The target is a DUF4433 domain-containing protein from Gammaproteobacteria.

Target sequence: MKFPTELSGRVWHTTNLERYAMIVADGVINANPDIPDNERWGTGLGEEHFPFVRSLGGVSVFDFRNFDVDVTDWGAFVPCRTDWQSAVWIEIDISVLGNSFISGQSIRELWHKMDSTRKFMTQIEGAVIGSIPTSAFKKILHYEQQSSSFNTLA

Starting minibinder: GISERIRELISFIAGMLDRPIPDLAAMSDEELMAEKRRLIRELQGASPERRAEYIRQLFEYLREMLEAMQ

Co-folded model of the target and the binder:
């Protein structure tokens, strides 16, 4: 299993097709989207079981700038969740987000400091507290399970 | 606004799938969101060849919408 070079070195949000269409129409990635909890990752048992980043009021992002590819568990989402037909990868311009962005390394440190038992993807899961406007989007890629390939969308 | 962009998205997808376009002006925001979800699920349920073409067209349309917001 090889980490895709298309994603390396950047910060991304990943979503499915339905959600991406809503994000574009809304103009924002919302930290608390109108998605049933049973469709969100790791939330089937209520708020006390929210993943760590969601519990902070954050949008989960993948921080692929500095991580150990051999020891992190990136395969659950990269290049696409097995239960999705395709994934949209939205590169996030962290330079315009200021203090709302929390790197993957900082999330890990915070998780330890809070003595949390919540789920998160160590080293690679960062957060943006609040929402991410579409003005912060850079490269947008689409990965299709059927063809096992990435295509540039913007 | 947001409701107008959602109505445009619905009109685009319905037209692409050759479906009647409902009276979008009469629909609440919640009804618009449900209709959007329904049409995207229908798109994803098409045959593999038709689905690939629909997805390509949808992403080109979404790229244009995104650029219009810049």
């Amino acid at each position: 299993m090889k980490f895709p070079t298309e994603l390396s070195g950047r910060v991304w949000h990943t979503t499915n097709l339905e959600r991406y269409a809503m994000i574009v129409a809304d103009g924002v990635i919302n930290a608390n989207p109108d998605i049933p909890d049973n469709e969100r990752w790791g939330t089937g048992l209520g708020e006390e079981h929210f993943p760590f980043v969601r519990s902070l009021g954050g949008v989960s992002v993948f921080d692929f700038r500095n991580f150990d590819v051999d020891v992190t568990d990136w395969g659950a989402f990269v290049p696409c969740r097995t239960d999705w037909q395709s994934a949209v990868w939205i590169e996030i311009d962290i330079s315009v987000l200021g203090n709302s962005f929390i790197s993957g390394q900082s999330i890990r440190e915070l998780w330890h400091k809070m003595d949390s038992t919540r789920k998160f993807m160590t080293q690679i899961e960062g957060a943006v507290i609040g929402s991410i406007p579409t003005s912060a989007f850079k490269k947008i890629l689409h990965y299709e399970q059927q063809s096992s390939s990435f295509n540039t969308l913007a | 606004g947001i409701s107008e962009r959602i109505r445009e998205l619905i009109s685009f997808i319905a037209g692409m799938l050759d479906r009647p376009i409902p009276d979008l002006a009469a629909m609440s925001d919640e009804e618009l969101m449900a209709e959007k979800r329904r049409l995207i699920r229908e798109l994803q349920g098409a045959s593999p060849e038709r689905r690939a073409e629909y997805i390509r067209q949808l992403f080109e349309y979404l790229r244009e919408m995104l650029e219009a917001m810049q």

All structures and binding effects here are computed predictions rather than laboratory measurements.

Substituting Gln44Arg and Ile55Gln in the binder has essentially no effect on predicted binding. Gln55, on helix 3, gives up isoleucine's contact with target His142 to lie against target Leu17 and hydrogen-bond to Glu18 and Ser86. Arg44 leaves target Leu17 for a salt bridge with Glu39. The binder shifts and its Arg37 loses a salt bridge to target Glu18, so gains and losses may cancel. The starting design remains the reference, the best so far, on which the next candidate is built.

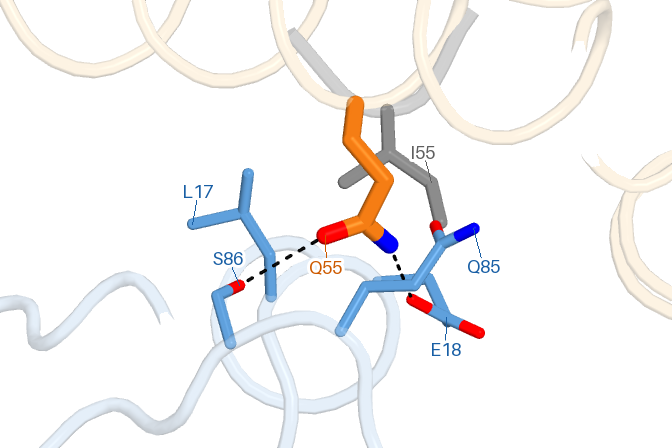
Ile55Gln near target Leu17, Glu18 and Ser86, with the old side chain gray, the new one orange and target residues blue. In every panel, a dashed line is a polar contact in that particular model; the text follows the consensus of the predictions, so the two can differ.

The modelled interaction of the Gln44Ile, Leu62Ile candidate loses strength against the reference. Binder Leu62 normally rests on target Tyr20, Ala21 and Val24, and Gln44 on target Leu17. Isoleucine branches closer to the backbone and may fit this helical surface poorly, but the candidate cannot be placed reliably enough to tell.

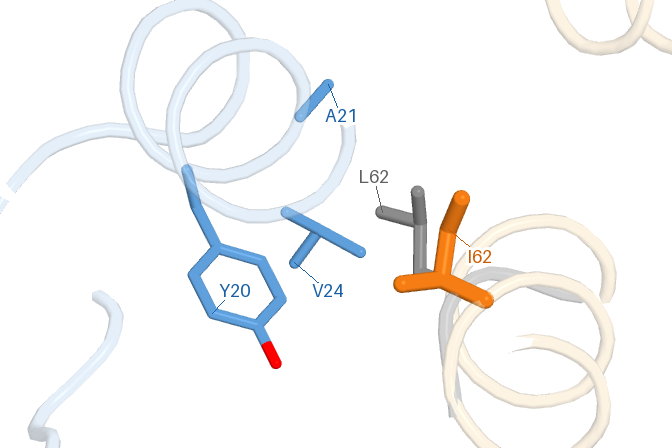
Leu62Ile overlaid on the reference pose, beside target Tyr20, Ala21 and Val24.

For Met33His with Phe59Trp, the computed affinity declines. In the reference, Met33 touches target Met22, while Phe59 sits among target Leu17, Tyr20, Val88, His142 and Leu153. Tryptophan could be too bulky, or histidine too polar; without a dependable model of the complex, both are guesses.

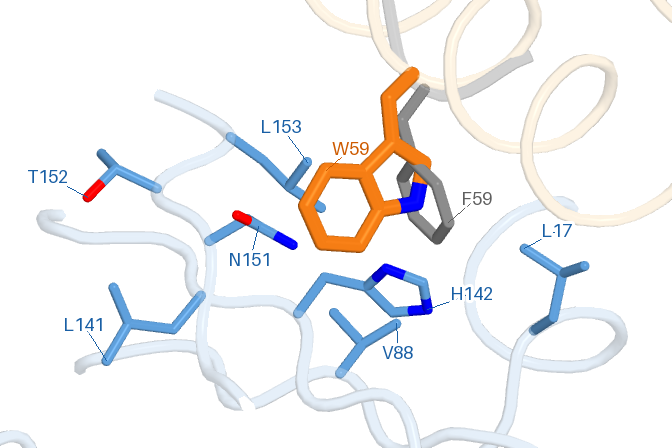
Phe59Trp overlaid on the reference pose, near target Leu17, Val88, His142 and Leu153.

Predicted affinity for the Ile2Lys, Arg50Lys, Ile55Glu candidate goes up sharply, making it the new reference. Glu55 trades target His142 for packing against Leu17 and a hydrogen bond to Ser86, despite the like charge of nearby target Glu18. Lys2 lies against target Asp26 as isoleucine did, and position 50 has no lasting contact either way. The binder shifts, adding helix 1 contacts with target Met22, Val24 and Ala25. Glu55 may favor this seating, though the three substitutions are not separated.

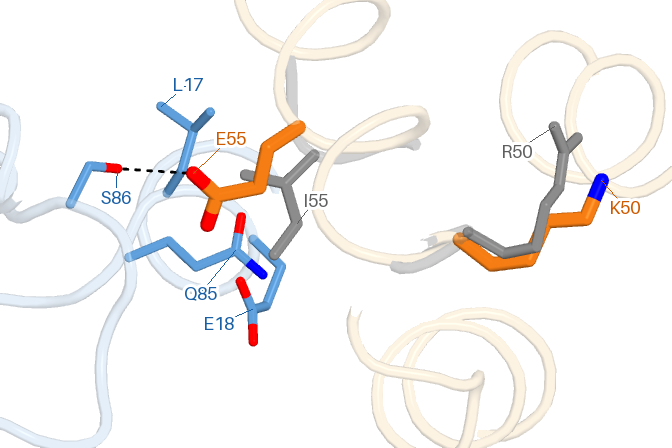
Ile55Glu and Arg50Lys, with target Leu17, Glu18, Gln85 and Ser86.

Glu4Gln with Leu9Ile weakens predicted binding. Position 4 stays off the interface, while Ile9 keeps target Ala21 and Ala25 but swaps Met22 for Val24. Binder Arg5 loses its hydrogen bond to the backbone of target Ala25, suggesting that the altered branching disturbs how helix 1 sits.

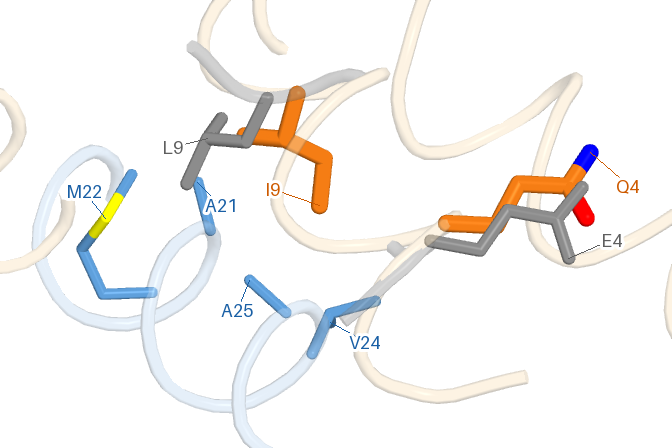
Leu9Ile and Glu4Gln, with target Ala21, Met22, Val24 and Ala25.

With Arg41Ala and Glu55Ile, the modelled interaction loses a great deal of strength. Arg41 only grazes target Glu39, so alanine has little contact to lose. Ile55 returns to target His142, abandoning Leu17 and the Ser86 hydrogen bond, which a hydrocarbon side chain cannot make. The binder moves and sheds its recently gained helix 1 contacts.

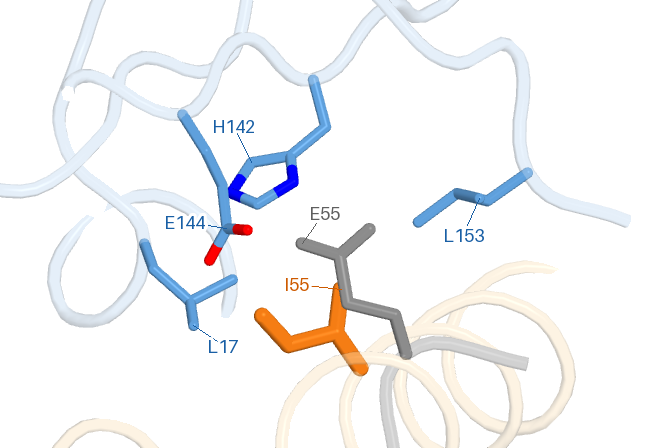
Glu55Ile near target Leu17, His142, Glu144 and Leu153.

For Arg37Ile paired with Glu55Ile, computed affinity declines steeply. Position 37 loses only glancing contacts with target Asp34 and Pro36. Ile55 keeps target Leu17 this time, but the Ser86 bond and the same helix 1 contacts disappear. Two large losses sharing Glu55Ile suggest that the glutamate matters, although neither tests it alone.

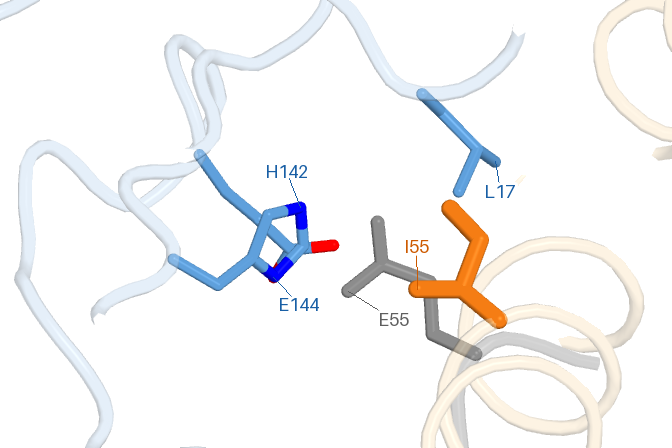
Glu55Ile beside target Leu17, His142 and Glu144.

Predicted affinity for Gln44Ala with Phe59Tyr goes down. Alanine cannot keep Gln44's hydrogen bond to target Glu18 and merely brushes Glu39. Tyr59 meets target His142 and Leu153 just as phenylalanine does. The missing bond is the visible cost, though an added hydroxyl in a largely nonpolar site could also hurt.

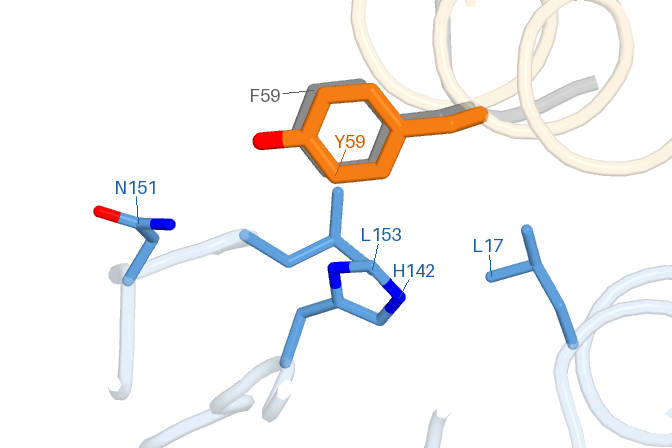
Phe59Tyr with target Leu17, His142, Asn151 and Leu153.

Leu9Ile with Leu66Phe greatly weakens predicted binding, and no trustworthy arrangement emerges. In the reference, Leu9 covers target Ala21, Met22 and Ala25, and Leu66 meets target Tyr20, Leu153 and Ala154. A rigid ring may crowd the latter patch, but Leu9Ile also appears in an earlier loss.

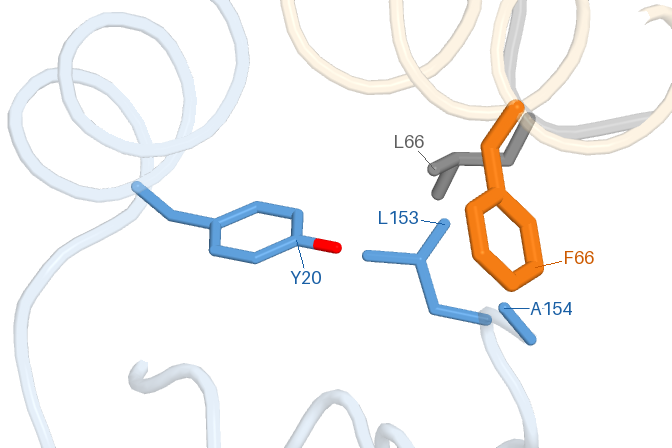
Leu66Phe overlaid on the reference pose, near target Tyr20, Leu153 and Ala154.

The modelled interaction of the Gly15Leu, Ile40Val candidate is far weaker than the reference's. Position 15 has no stable target contact before or after, and Val40 retains isoleucine's partners, target Glu18 and Met22. The contacts do not explain this drop.

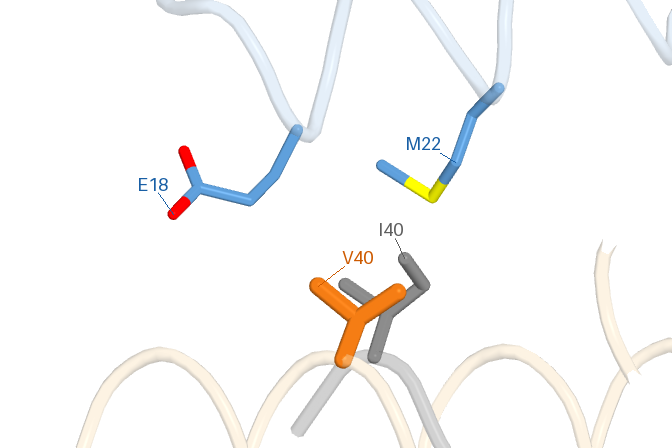
Ile40Val beside target Glu18 and Met22.

For Leu43His with Leu66Ile, expected affinity declines sharply. Both replace interface leucines: Leu43 against target Glu18, and Leu66 against target Tyr20, Leu153 and Ala154. Changed polarity or shape may spoil that packing, but the new contacts are too uncertain to interpret.

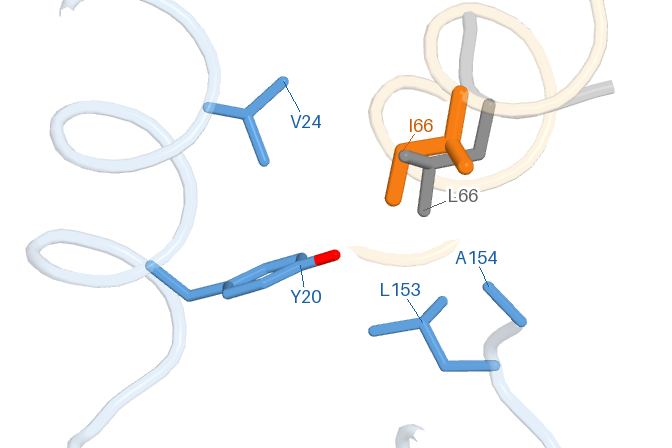
Leu66Ile with target Tyr20, Val24, Leu153 and Ala154.

Predicted affinity for Lys36Thr with Pro48Asn goes up, and both join the reference. Thr36 stays on target Met22 but gives up lysine's salt bridge to Asp26. Asn48 settles against target Gln146, whereas proline only skims Gln85. As the binder shifts, some packing is lost, but its Lys2 and Arg41 form salt bridges with target Asp26 and Glu18, respectively. The benefit may come from this wider rearrangement.

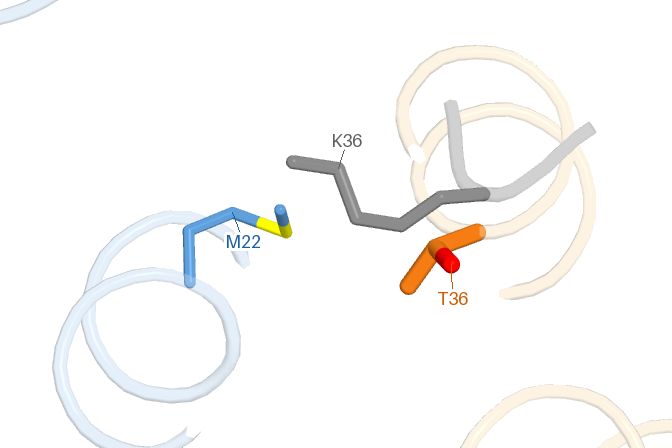
Lys36Thr beside target Met22.

Met33Ile with Arg51Ile severely weakens predicted binding and leaves the binder's placement unresolved. Met33 ordinarily reaches target Met22, and Arg51 target Gln85. Both are long and flexible, so the shorter, stiffer isoleucine may fall short at either site.

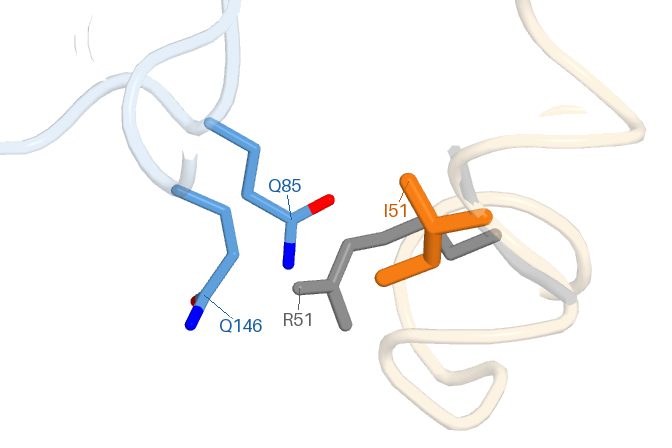
Arg51Ile overlaid on the reference pose, near target Gln85 and Gln146.

The modelled interaction of the Ile40Phe, Arg63Gln candidate gains strength, and it becomes the reference. Phe40 keeps target Glu18 and extends to Ala21, whose small side chain plausibly leaves room for a ring. Where Arg63 hardly reaches target Tyr20, Gln63 hydrogen-bonds to it and lies against target Ile140 and Leu153. Binder Asn48 also gains a hydrogen bond to target Gln146. Either substitution, or both, could be responsible.

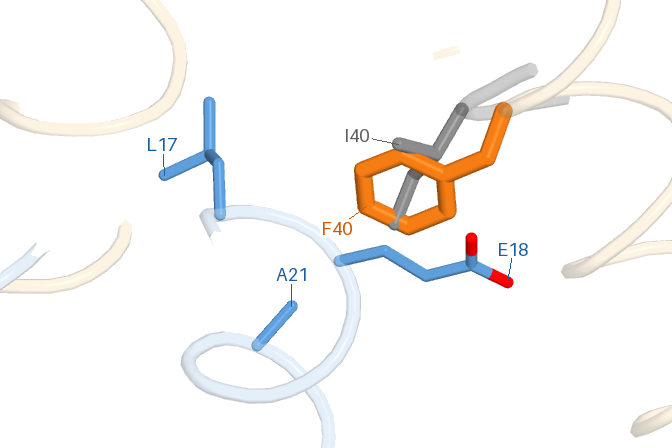
Ile40Phe with target Leu17, Glu18 and Ala21.

For Lys2Gly, Leu58Phe and Met69His together, computed affinity declines steeply. Phe58 adds target Ala21 to its Leu17 contact, and His69 exchanges packing on target Val24 for a bond to its backbone and contact with Gly27. However, Gly2 loses the salt bridge to target Asp26, and glycine may loosen helix 1. Binder Arg5 and Glu55 also lose their hydrogen bonds to target Ala25 and Ser86. These losses seem to outweigh the additions.

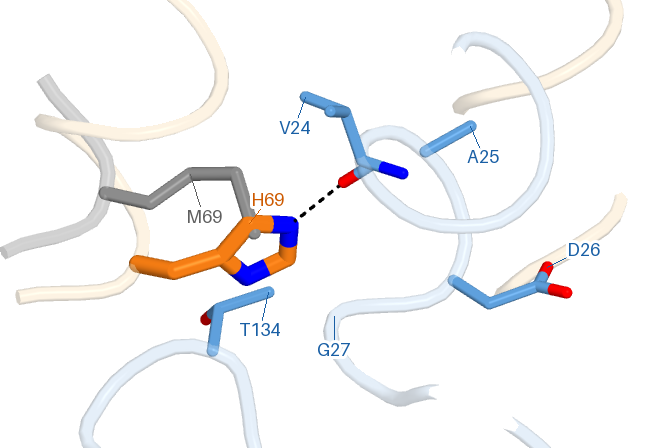
Met69His near target Val24, Ala25, Asp26 and Gly27.

Predicted affinity for Asn48His with Glu55Phe goes down a long way. His48 preserves asparagine's hydrogen bond and packing with target Gln146. Phe55 touches target Leu17 and Gln85 but cannot make glutamate's hydrogen bonds to target Ser86 and His142, making it the likelier cause.

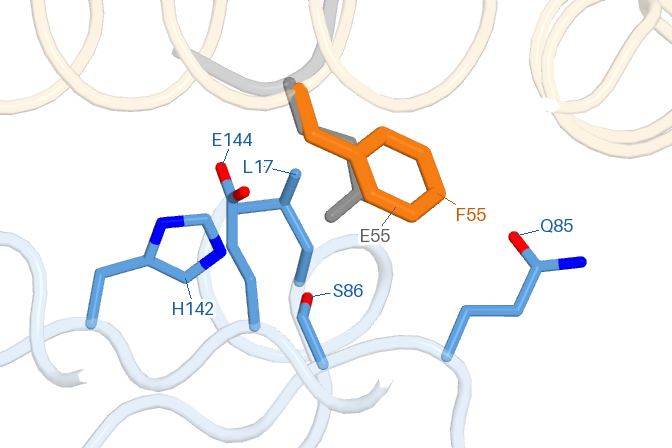
Glu55Phe among target Leu17, Gln85, Ser86, His142 and Glu144.

The best design overall carries Ile2Lys, Lys36Thr, Ile40Phe, Pro48Asn, Arg50Lys, Ile55Glu and Arg63Gln. Its interface is confidently modelled, and it is predicted to bind far better than the start.

Final sequence: GKSERIRELISFIAGMLDRPIPDLAAMSDEELMAETRRLFRELQGASNEKRAEYERQLFEYLQEMLEAMQ

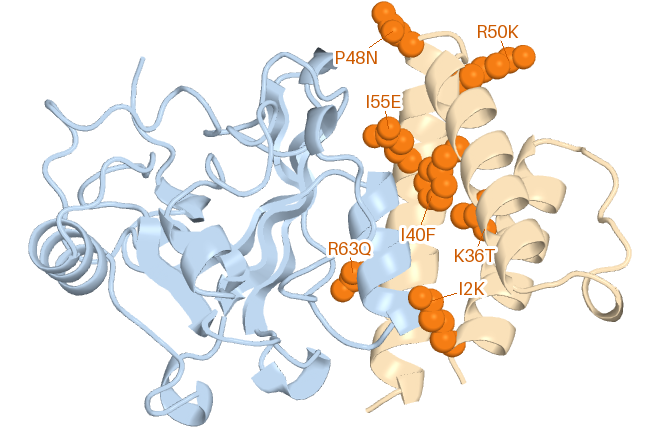
The final complex, with the target pale blue, the binder pale orange and substituted side chains as orange spheres.

The predictions favor a binder that covers the target helix from Leu17 to Ala25, and the neighboring Val88, His142 and Leu153, with well-fitted nonpolar side chains. That means leucine at binder positions 9, 58, 62 and 66, methionine at 33, and phenylalanine at 40 and 59.

Around that core they favor polar partners, most clearly Glu55 facing target Ser86 and His142. Glutamine there also reaches Ser86 without a net gain in its candidate, so that bond alone may not suffice. The other favored pairs are Lys2 with target Asp26, Arg5 with the backbone of target Ala25, Gln44 with target Glu18, Asn48 with target Gln146, and Gln63 with target Tyr20.

They argue against hydrophobic residues at binder position 55, isoleucine at 9, 62 or 66, larger rings at 59, and stripping the side chains from 2 or 44. Since every candidate combines substitutions, each of these single-position preferences remains an inference.